Client: What chemical problem does this site on the Salinimonas YqcC family protein pose?

Consultant: It is a mostly helical surface where greasy side chains mingle with polar ones. A binder must cover the former without stranding the latter, which lose their water when buried. Every structure and binding outcome here is computed, not measured.

Client: The target sequence is: MLYCAANYHQTIFCVPDKAFIQNQLTKIEQYLKQENLWSAKVPSDAAMSSATPFAADAMPFEQWLQFIYIPKMRDYLAQNDWVPDNMQVAPMAHEVFASNHLTLTHLLMTLDNLSRAKND

Our starting minibinder is: MPLSPEERKEILERLKKAKDFDELVRLVRSLSPETQREVLEEAERESKEGKIKRYFYKFLKALMKEIRRRQ

Predicted starting complex, target first:
């Protein structure tokens, strides 16, 4: 995927960087707000401490995105130049939403695709 | 008109590399229903060969179904 460096020959070269990843996180946040999936109420401490993948036993998936995924990614990017390895969040979005919110699933897929696979 | 194998793979590559969802939807809408089916079959083959994730094939299938429903 090409990330933005324009030249006068109309060839645009874009390379993924931290700013692109942060912008993708902002787009996910904006989508959750626009689609009324953004919660004003913070999950309980117990829910926030769930050991289950995606906290599936304790909160809806969209709240996991809001309260765990986005803050964790932003914190990670504050200390690193790239995304964590082995991100596979988009499959869960498809399982939860199926054909609903395909925009959200695609945003998550874009970030997953920047992640190195476990067997890299 | 049936696509060549090369044309199917090129279209699938464009779909995999779409910069955002709006571009992805525009690309899919530009394809005839027959072309969408041929590209989806190519995605299924690549999924079985391990060249793309099974999930991506399922996502494309859901997207193309939704776009055809709305047209």
């Amino acid at each position: 995927m090409l990330y933005c460096a324009a030249n006068y020959h109309q060839t645009i070269f874009c390379v993924p960087d931290k700013a692109f990843i942060q912008n993708q996180l902002t787009k996910i946040e904006q989508y959750l707000k626009q689609e009324n999936l953004w919660s004003a109420k913070v999950p309980s401490d117990a829910a926030m401490s769930s050991a289950t993948p995606f906290a599936a036993d304790a909160m809806p998936f969209e709240q996991w995105l809001q309260f765990i995924y986005i803050p964790k990614m932003r914190d990670y990017l504050a200390q690193n130049d790239w995304v964590p390895d082995n991100m596979q969040v988009a499959p869960m979005a498809h399982e939860v939403f199926a054909s609903n919110h395909l925009t959200l699933t695609h945003l998550l897929m874009t970030l997953d695709n920047l992640s190195r696979a476990k067997n890299d | 008109m049936p696509l060549s194998p090369e044309e199917r793979k090129e279209i699938l590559e464009r779909l995999k590399k779409a910069k955002d969802f709006d571009e992805l939807v525009r690309l899919v809408r530009s394809l005839s229903p027959e072309t969408q089916r041929e590209v989806l079959e190519e995605a299924e083959r690549e999924s079985k060969e391990g060249k793309i994730k099974r999930y991506f094939y399922k996502f494309l299938k859901a997207l193309m179904k939704e776009i055809r429903r709305r047209q």

Each round mutates the parent, meaning the best design so far. Is Y55->Q predicted to make it a weaker binder?

Consultant: Yes, weaker. An aromatic ring in the binder's fourth helix becomes a flexible amide. Neither the start nor the variant docks convincingly, so contacts cannot explain the decline. We keep the start.

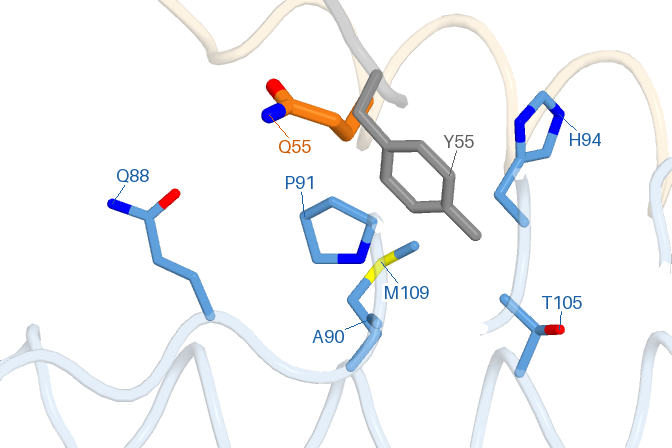
Binder mutation Y55->Q near target P91, H94 and M109, with the old side chain gray, the new one orange and target residues blue. Each close-up shows one of several predicted models, with close polar atoms joined by dashes; the description keeps to bonds found in a majority of the models.

Client: Should I expect F21->P to boost binding?

Consultant: No, expect a decline. Proline removes a ring and a backbone hydrogen-bond donor from the binder's second helix, but with both placements uncertain, the cause is unclear.

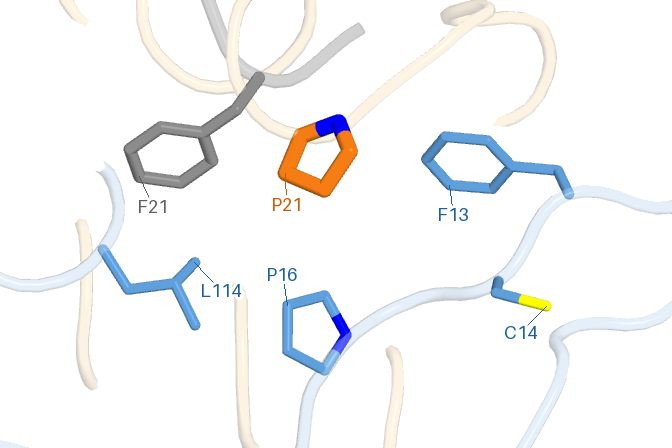
F21->P near target F13, C14, P16 and L114, with the parent laid onto the variant's pose.

Client: Is predicted binding enhanced by F59->S?

Consultant: No, diminished. A large nonpolar side chain in the fourth helix becomes small and polar, and there is still no trustworthy interface to interpret. The start remains the parent.

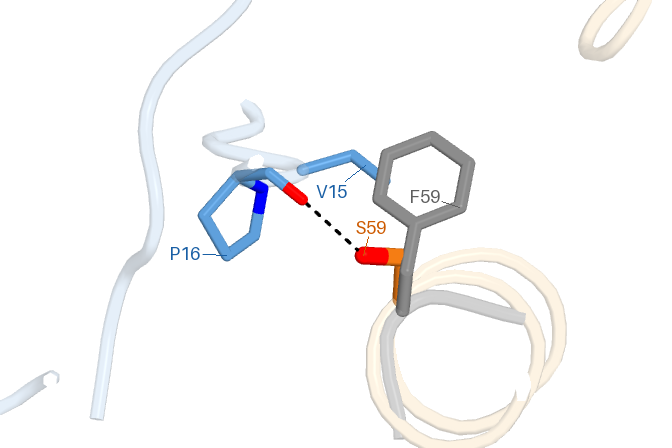
F59->S near target V15 and P16, with the parent laid onto the variant's pose.

Client: Does F59->W + A62->N do anything to predicted binding?

Consultant: Yes, it strengthens it greatly. A well-defined complex now appears. Binder W59 lies against target L102, T105, H106 and M109 and hydrogen-bonds to the backbone of L102, while binder N62 meets target S99. Tryptophan plausibly suits this mixed patch because it offers both a broad ring and an NH donor, which phenylalanine lacks. The mutations arrive together, so neither gets sole credit. This is the new parent.

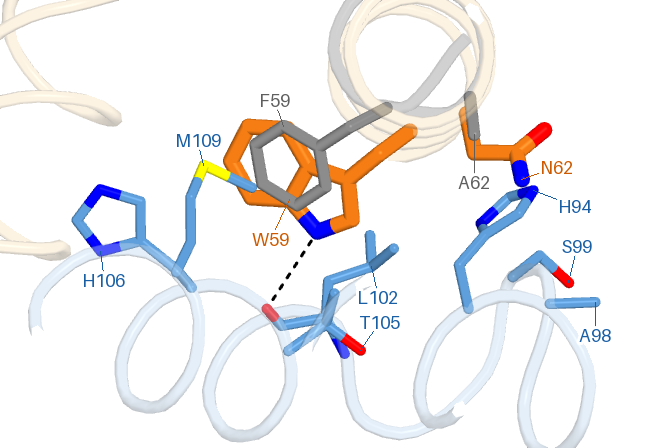
F59->W + A62->N beside target S99, L102, T105, H106 and M109.

Client: If we make F21->M, do we lose predicted affinity?

Consultant: Yes, it falls sharply. In the parent, binder F21 rests against target L102, T103 and H106. With methionine, the binder can no longer be placed reliably. Both side chains are hydrophobic, so I infer that the flat, rigid shape of the ring matters. F21 stays.

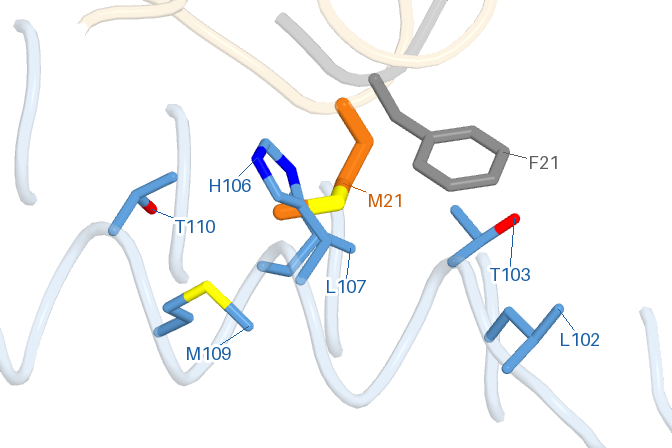
F21->M near target L102, T103 and H106, with the variant laid onto the parent's pose.

Client: Does Y55->F + K58->R + W59->K improve modelled recognition of the target?

Consultant: No, recognition worsens greatly. In the parent, binder Y55 covers target A90, P91, H94 and M109, binder K58 grazes target H94, and W59 fills its patch. The variant has no dependable binding mode. Putting a charge where tryptophan meets leucine and methionine is a likely culprit, but the other mutations may contribute. All are dropped.

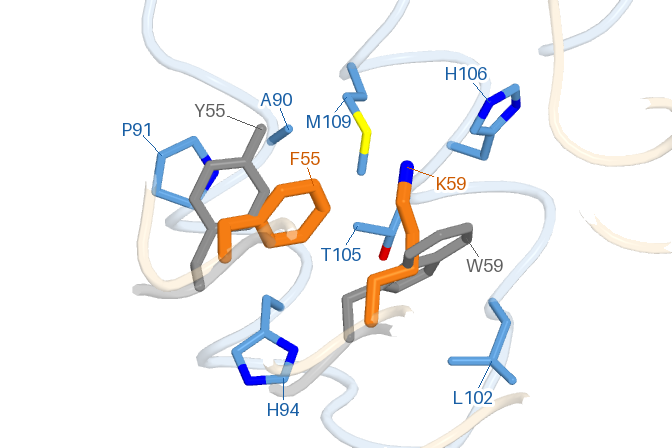
Y55->F and W59->K near target P91, H94, L102, H106 and M109, with the variant laid onto the parent's pose.

Client: Does A18->V make this a weaker binder in the predictions?

Consultant: No, a stronger one. This binder loop residue hydrogen-bonds through its backbone to target H106 both before and after, so the contacts don't explain the gain. Valine's branched side chain might steady the loop, but that is conjecture. V18 joins the parent.

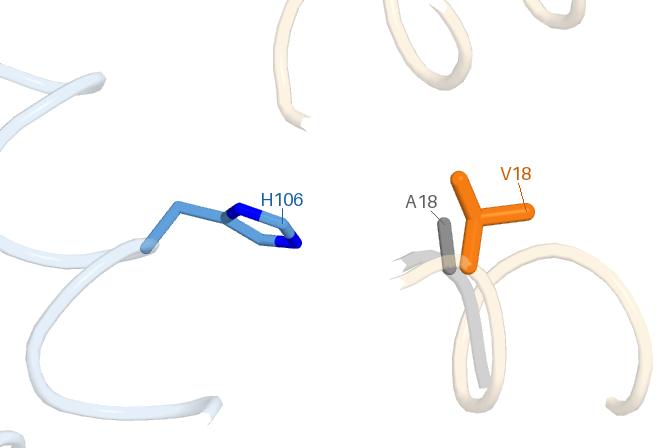
A18->V beside target H106.

Client: Should I expect K16->R + K53->E + Y55->Q to boost binding?

Consultant: No, expect a steep decline. The docking becomes unreliable. In the parent, binder K16 has no lasting target contact and K53 only brushes target Q88, whereas Y55 spans target A90, P91, H94 and M109. Losing that ring is the natural suspect, especially as Y55->Q alone also hurt the start, though the charge reversal at 53 could matter too. The parent stands.

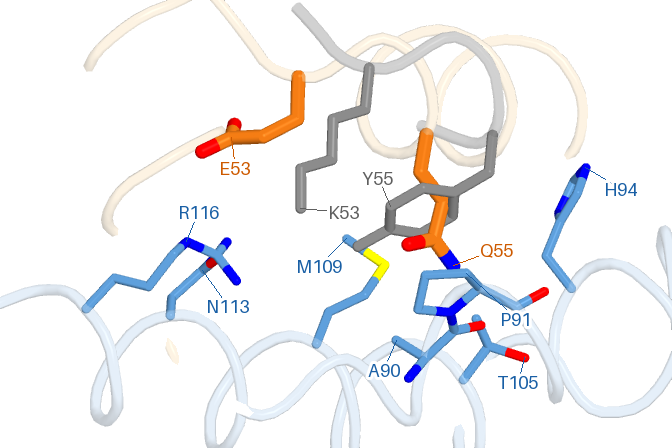
Y55->Q and K53->E near target P91, H94, M109, N113 and R116.

Client: Is predicted binding enhanced by K19->Y + W59->F?

Consultant: No, diminished. In the binder's loop, Y19 keeps lysine's contacts with target F20 and T110 and adds target P16, while binder K58 settles against target H94. Binder F59 touches the same residues as tryptophan but cannot make the hydrogen bond to the target's L102 backbone. That loss may outweigh the added contacts, although the two effects aren't separated. Neither mutation is kept.

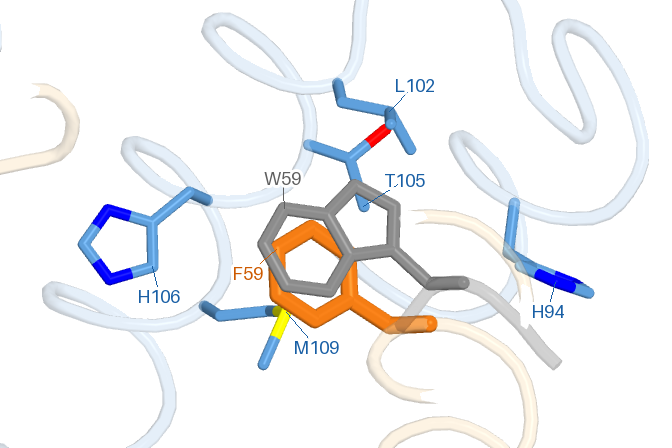
W59->F beside target L102, T105, H106 and M109.

Client: Does F21->T + Y55->V do anything to predicted binding?

Consultant: Yes, it weakens it greatly. Both rings give way to short, branched side chains, and the binder shifts. Its T21 hydrogen-bonds to target H106 and still touches T103, but loses L102. Its V55 keeps target A90, P91 and M109, but loses H94. The bond from the binder's V18 backbone to target H106 also disappears. A new hydrogen bond apparently cannot repay all that, so both rings stay.

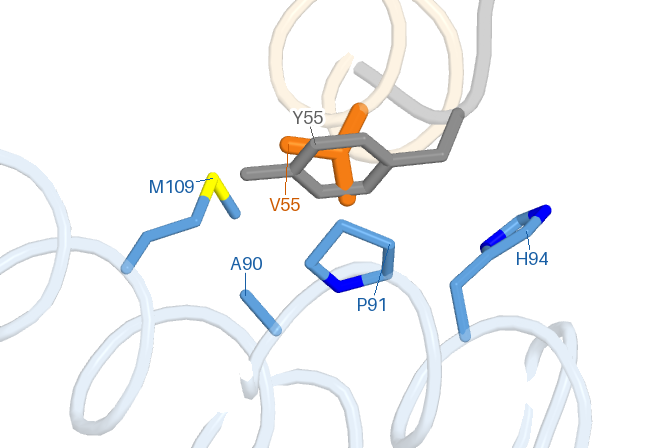
Y55->V beside target A90, P91, H94 and M109.

Client: If we make K16->L + L63->I, do we lose predicted affinity?

Consultant: Yes, it drops a long way. Binder L16, in the first helix, gains only a glancing contact with target N113. Binder I63, in the fourth, meets target L102 just as leucine does. Elsewhere, though, binder L24 loses touch with target H106. Isoleucine branches closer to the backbone and might disturb how the helices fit together, but either mutation could be responsible. We discard both.

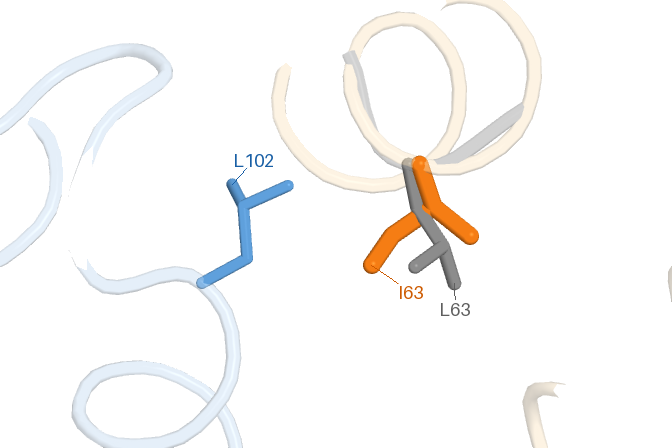
L63->I beside target L102.

Client: Does E13->A + K19->E + K58->E improve modelled recognition?

Consultant: Yes, recognition improves. Where binder K58 only skims target H94, E58 lies against it and forms a hydrogen bond. A carboxylate is a good acceptor for a histidine NH, which makes this an attractive explanation, though an unproven one. Binder E19 keeps target F20 but gives up T110, and binder position 13 has no persistent contact either way. All three mutations enter the parent.

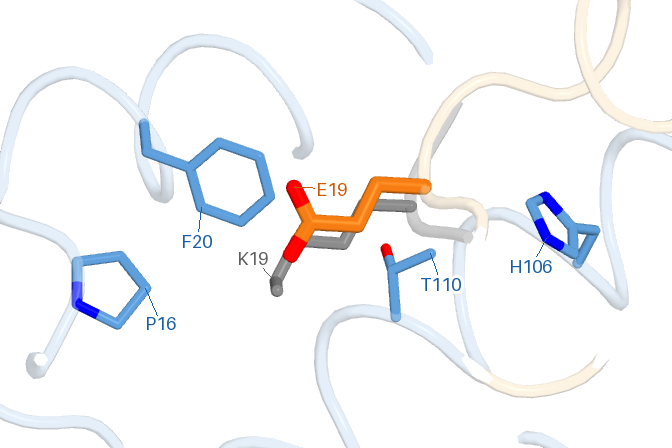
K19->E near target P16, F20, H106 and T110.

Client: Is K17->F + V28->I + K53->Q predicted to make this a weaker binder?

Consultant: No, binding is about unchanged. Binder F17 reaches target N113, where lysine had no stable contact. Binder Q53 turns a faint touch on target Q88 into hydrogen bonds with Q88 and R116, while binder position 28 stays out of the interface. Exposed hydrogen bonds compete with water, which may be why these add so little. The parent is retained.

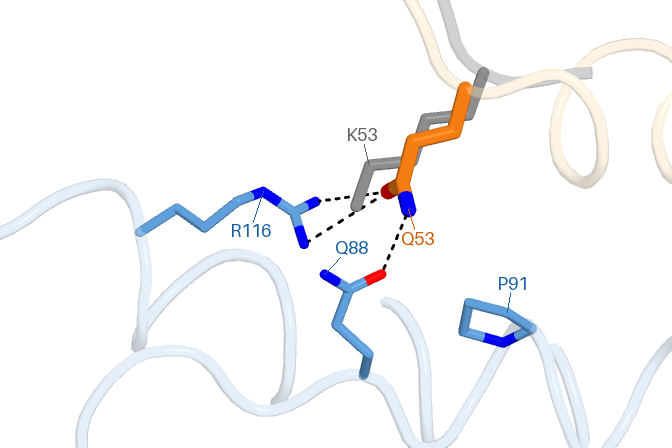
K53->Q near target Q88, P91 and R116.

Client: Should I expect K17->F + K53->Q alone to boost binding?

Consultant: No, expect essentially no change. Binder F17 again meets target N113, and Q53 bonds to target Q88, though not to R116. The similar result suggests that V28->I was neither helping nor masking a gain. We carry neither mutation forward.

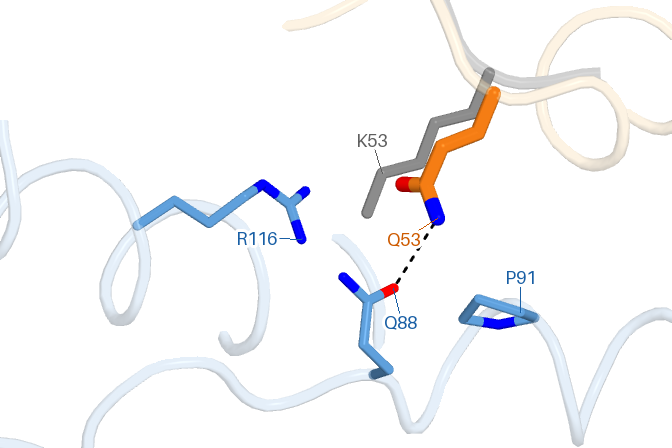
K53->Q with target Q88, P91 and R116.

Client: Is predicted binding enhanced by E19->K + E58->K + W59->F?

Consultant: No, greatly diminished. Binder K19 keeps target F20 and picks up M1 and T110. Binder K58 and F59 still touch the parent's partners, but the hydrogen bonds to target H94 and the L102 backbone are gone. As with the earlier W59->F variant, I infer that touching the same residues is no substitute for pairing their polar groups, though no mutation is isolated here. The parent holds.

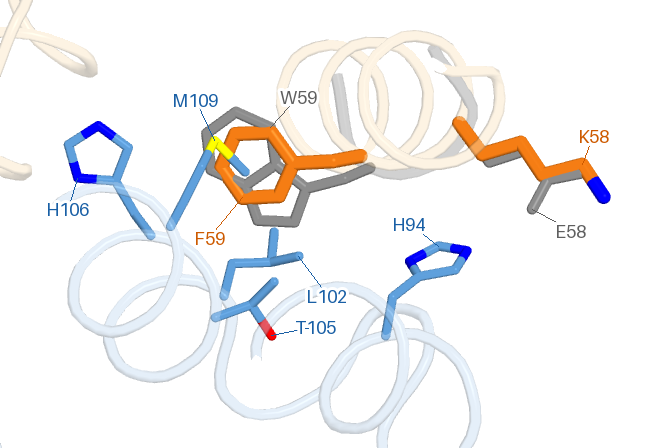
W59->F and E58->K beside target H94, L102, T105, H106 and M109.

Client: Does K17->F + T35->Q + R68->A do anything to predicted binding?

Consultant: Not really, it's neutral. Binder F17 once more meets target N113, and the backbone of binder K16 gains a hydrogen bond to that residue. Binder positions 35 and 68, in the third and fourth helices, make no sustained target contact before or after. Extra contact around target N113 seems to earn little, so the parent stays.

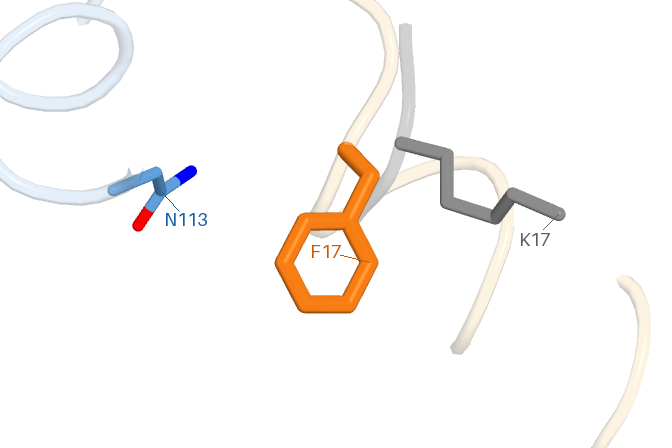
K17->F beside target N113.

Client: Which design comes out best?

Consultant: The one carrying E13->A + A18->V + K19->E + K58->E + F59->W + A62->N. It has a confidently modelled interface and is predicted to bind far better than the start. Its sequence is: MPLSPEERKEILARLKKVEDFDELVRLVRSLSPETQREVLEEAERESKEGKIKRYFYEWLKNLMKEIRRRQ

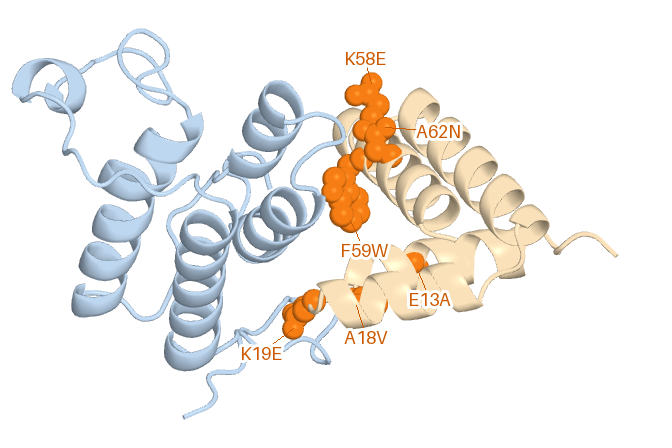
The final complex, with the target pale blue, the binder pale orange and side chains that differ from the start as orange spheres.

Client: So what does this target want from a binder?

Consultant: The predictions favor aromatic rings over its nonpolar patches, with hydrogen-bond partners alongside. That means tryptophan at binder 59, spanning target L102, T105, H106 and M109 and bonding to the L102 backbone; phenylalanine at 21, against target L102, T103 and H106; and tyrosine at 55, over target A90, P91, H94 and M109. Binder L24, F56 and L63 add nonpolar support against target H106, M109 and L102, respectively.

Around that core, they favor valine at binder 18, whose backbone bonds to target H106, and glutamate at 58 to pair with target H94. Binder E19 by target F20 and N62 by target S99 belong to successful combinations, although their individual worth is unknown, as is that of E58.

The predictions disfavor replacing the binder's core rings with small, flexible or charged side chains. Even the mild-looking W59->F and L63->I appear only in losing combinations, while added contacts toward target Q88, N113 and R116 bring no clear predicted gain.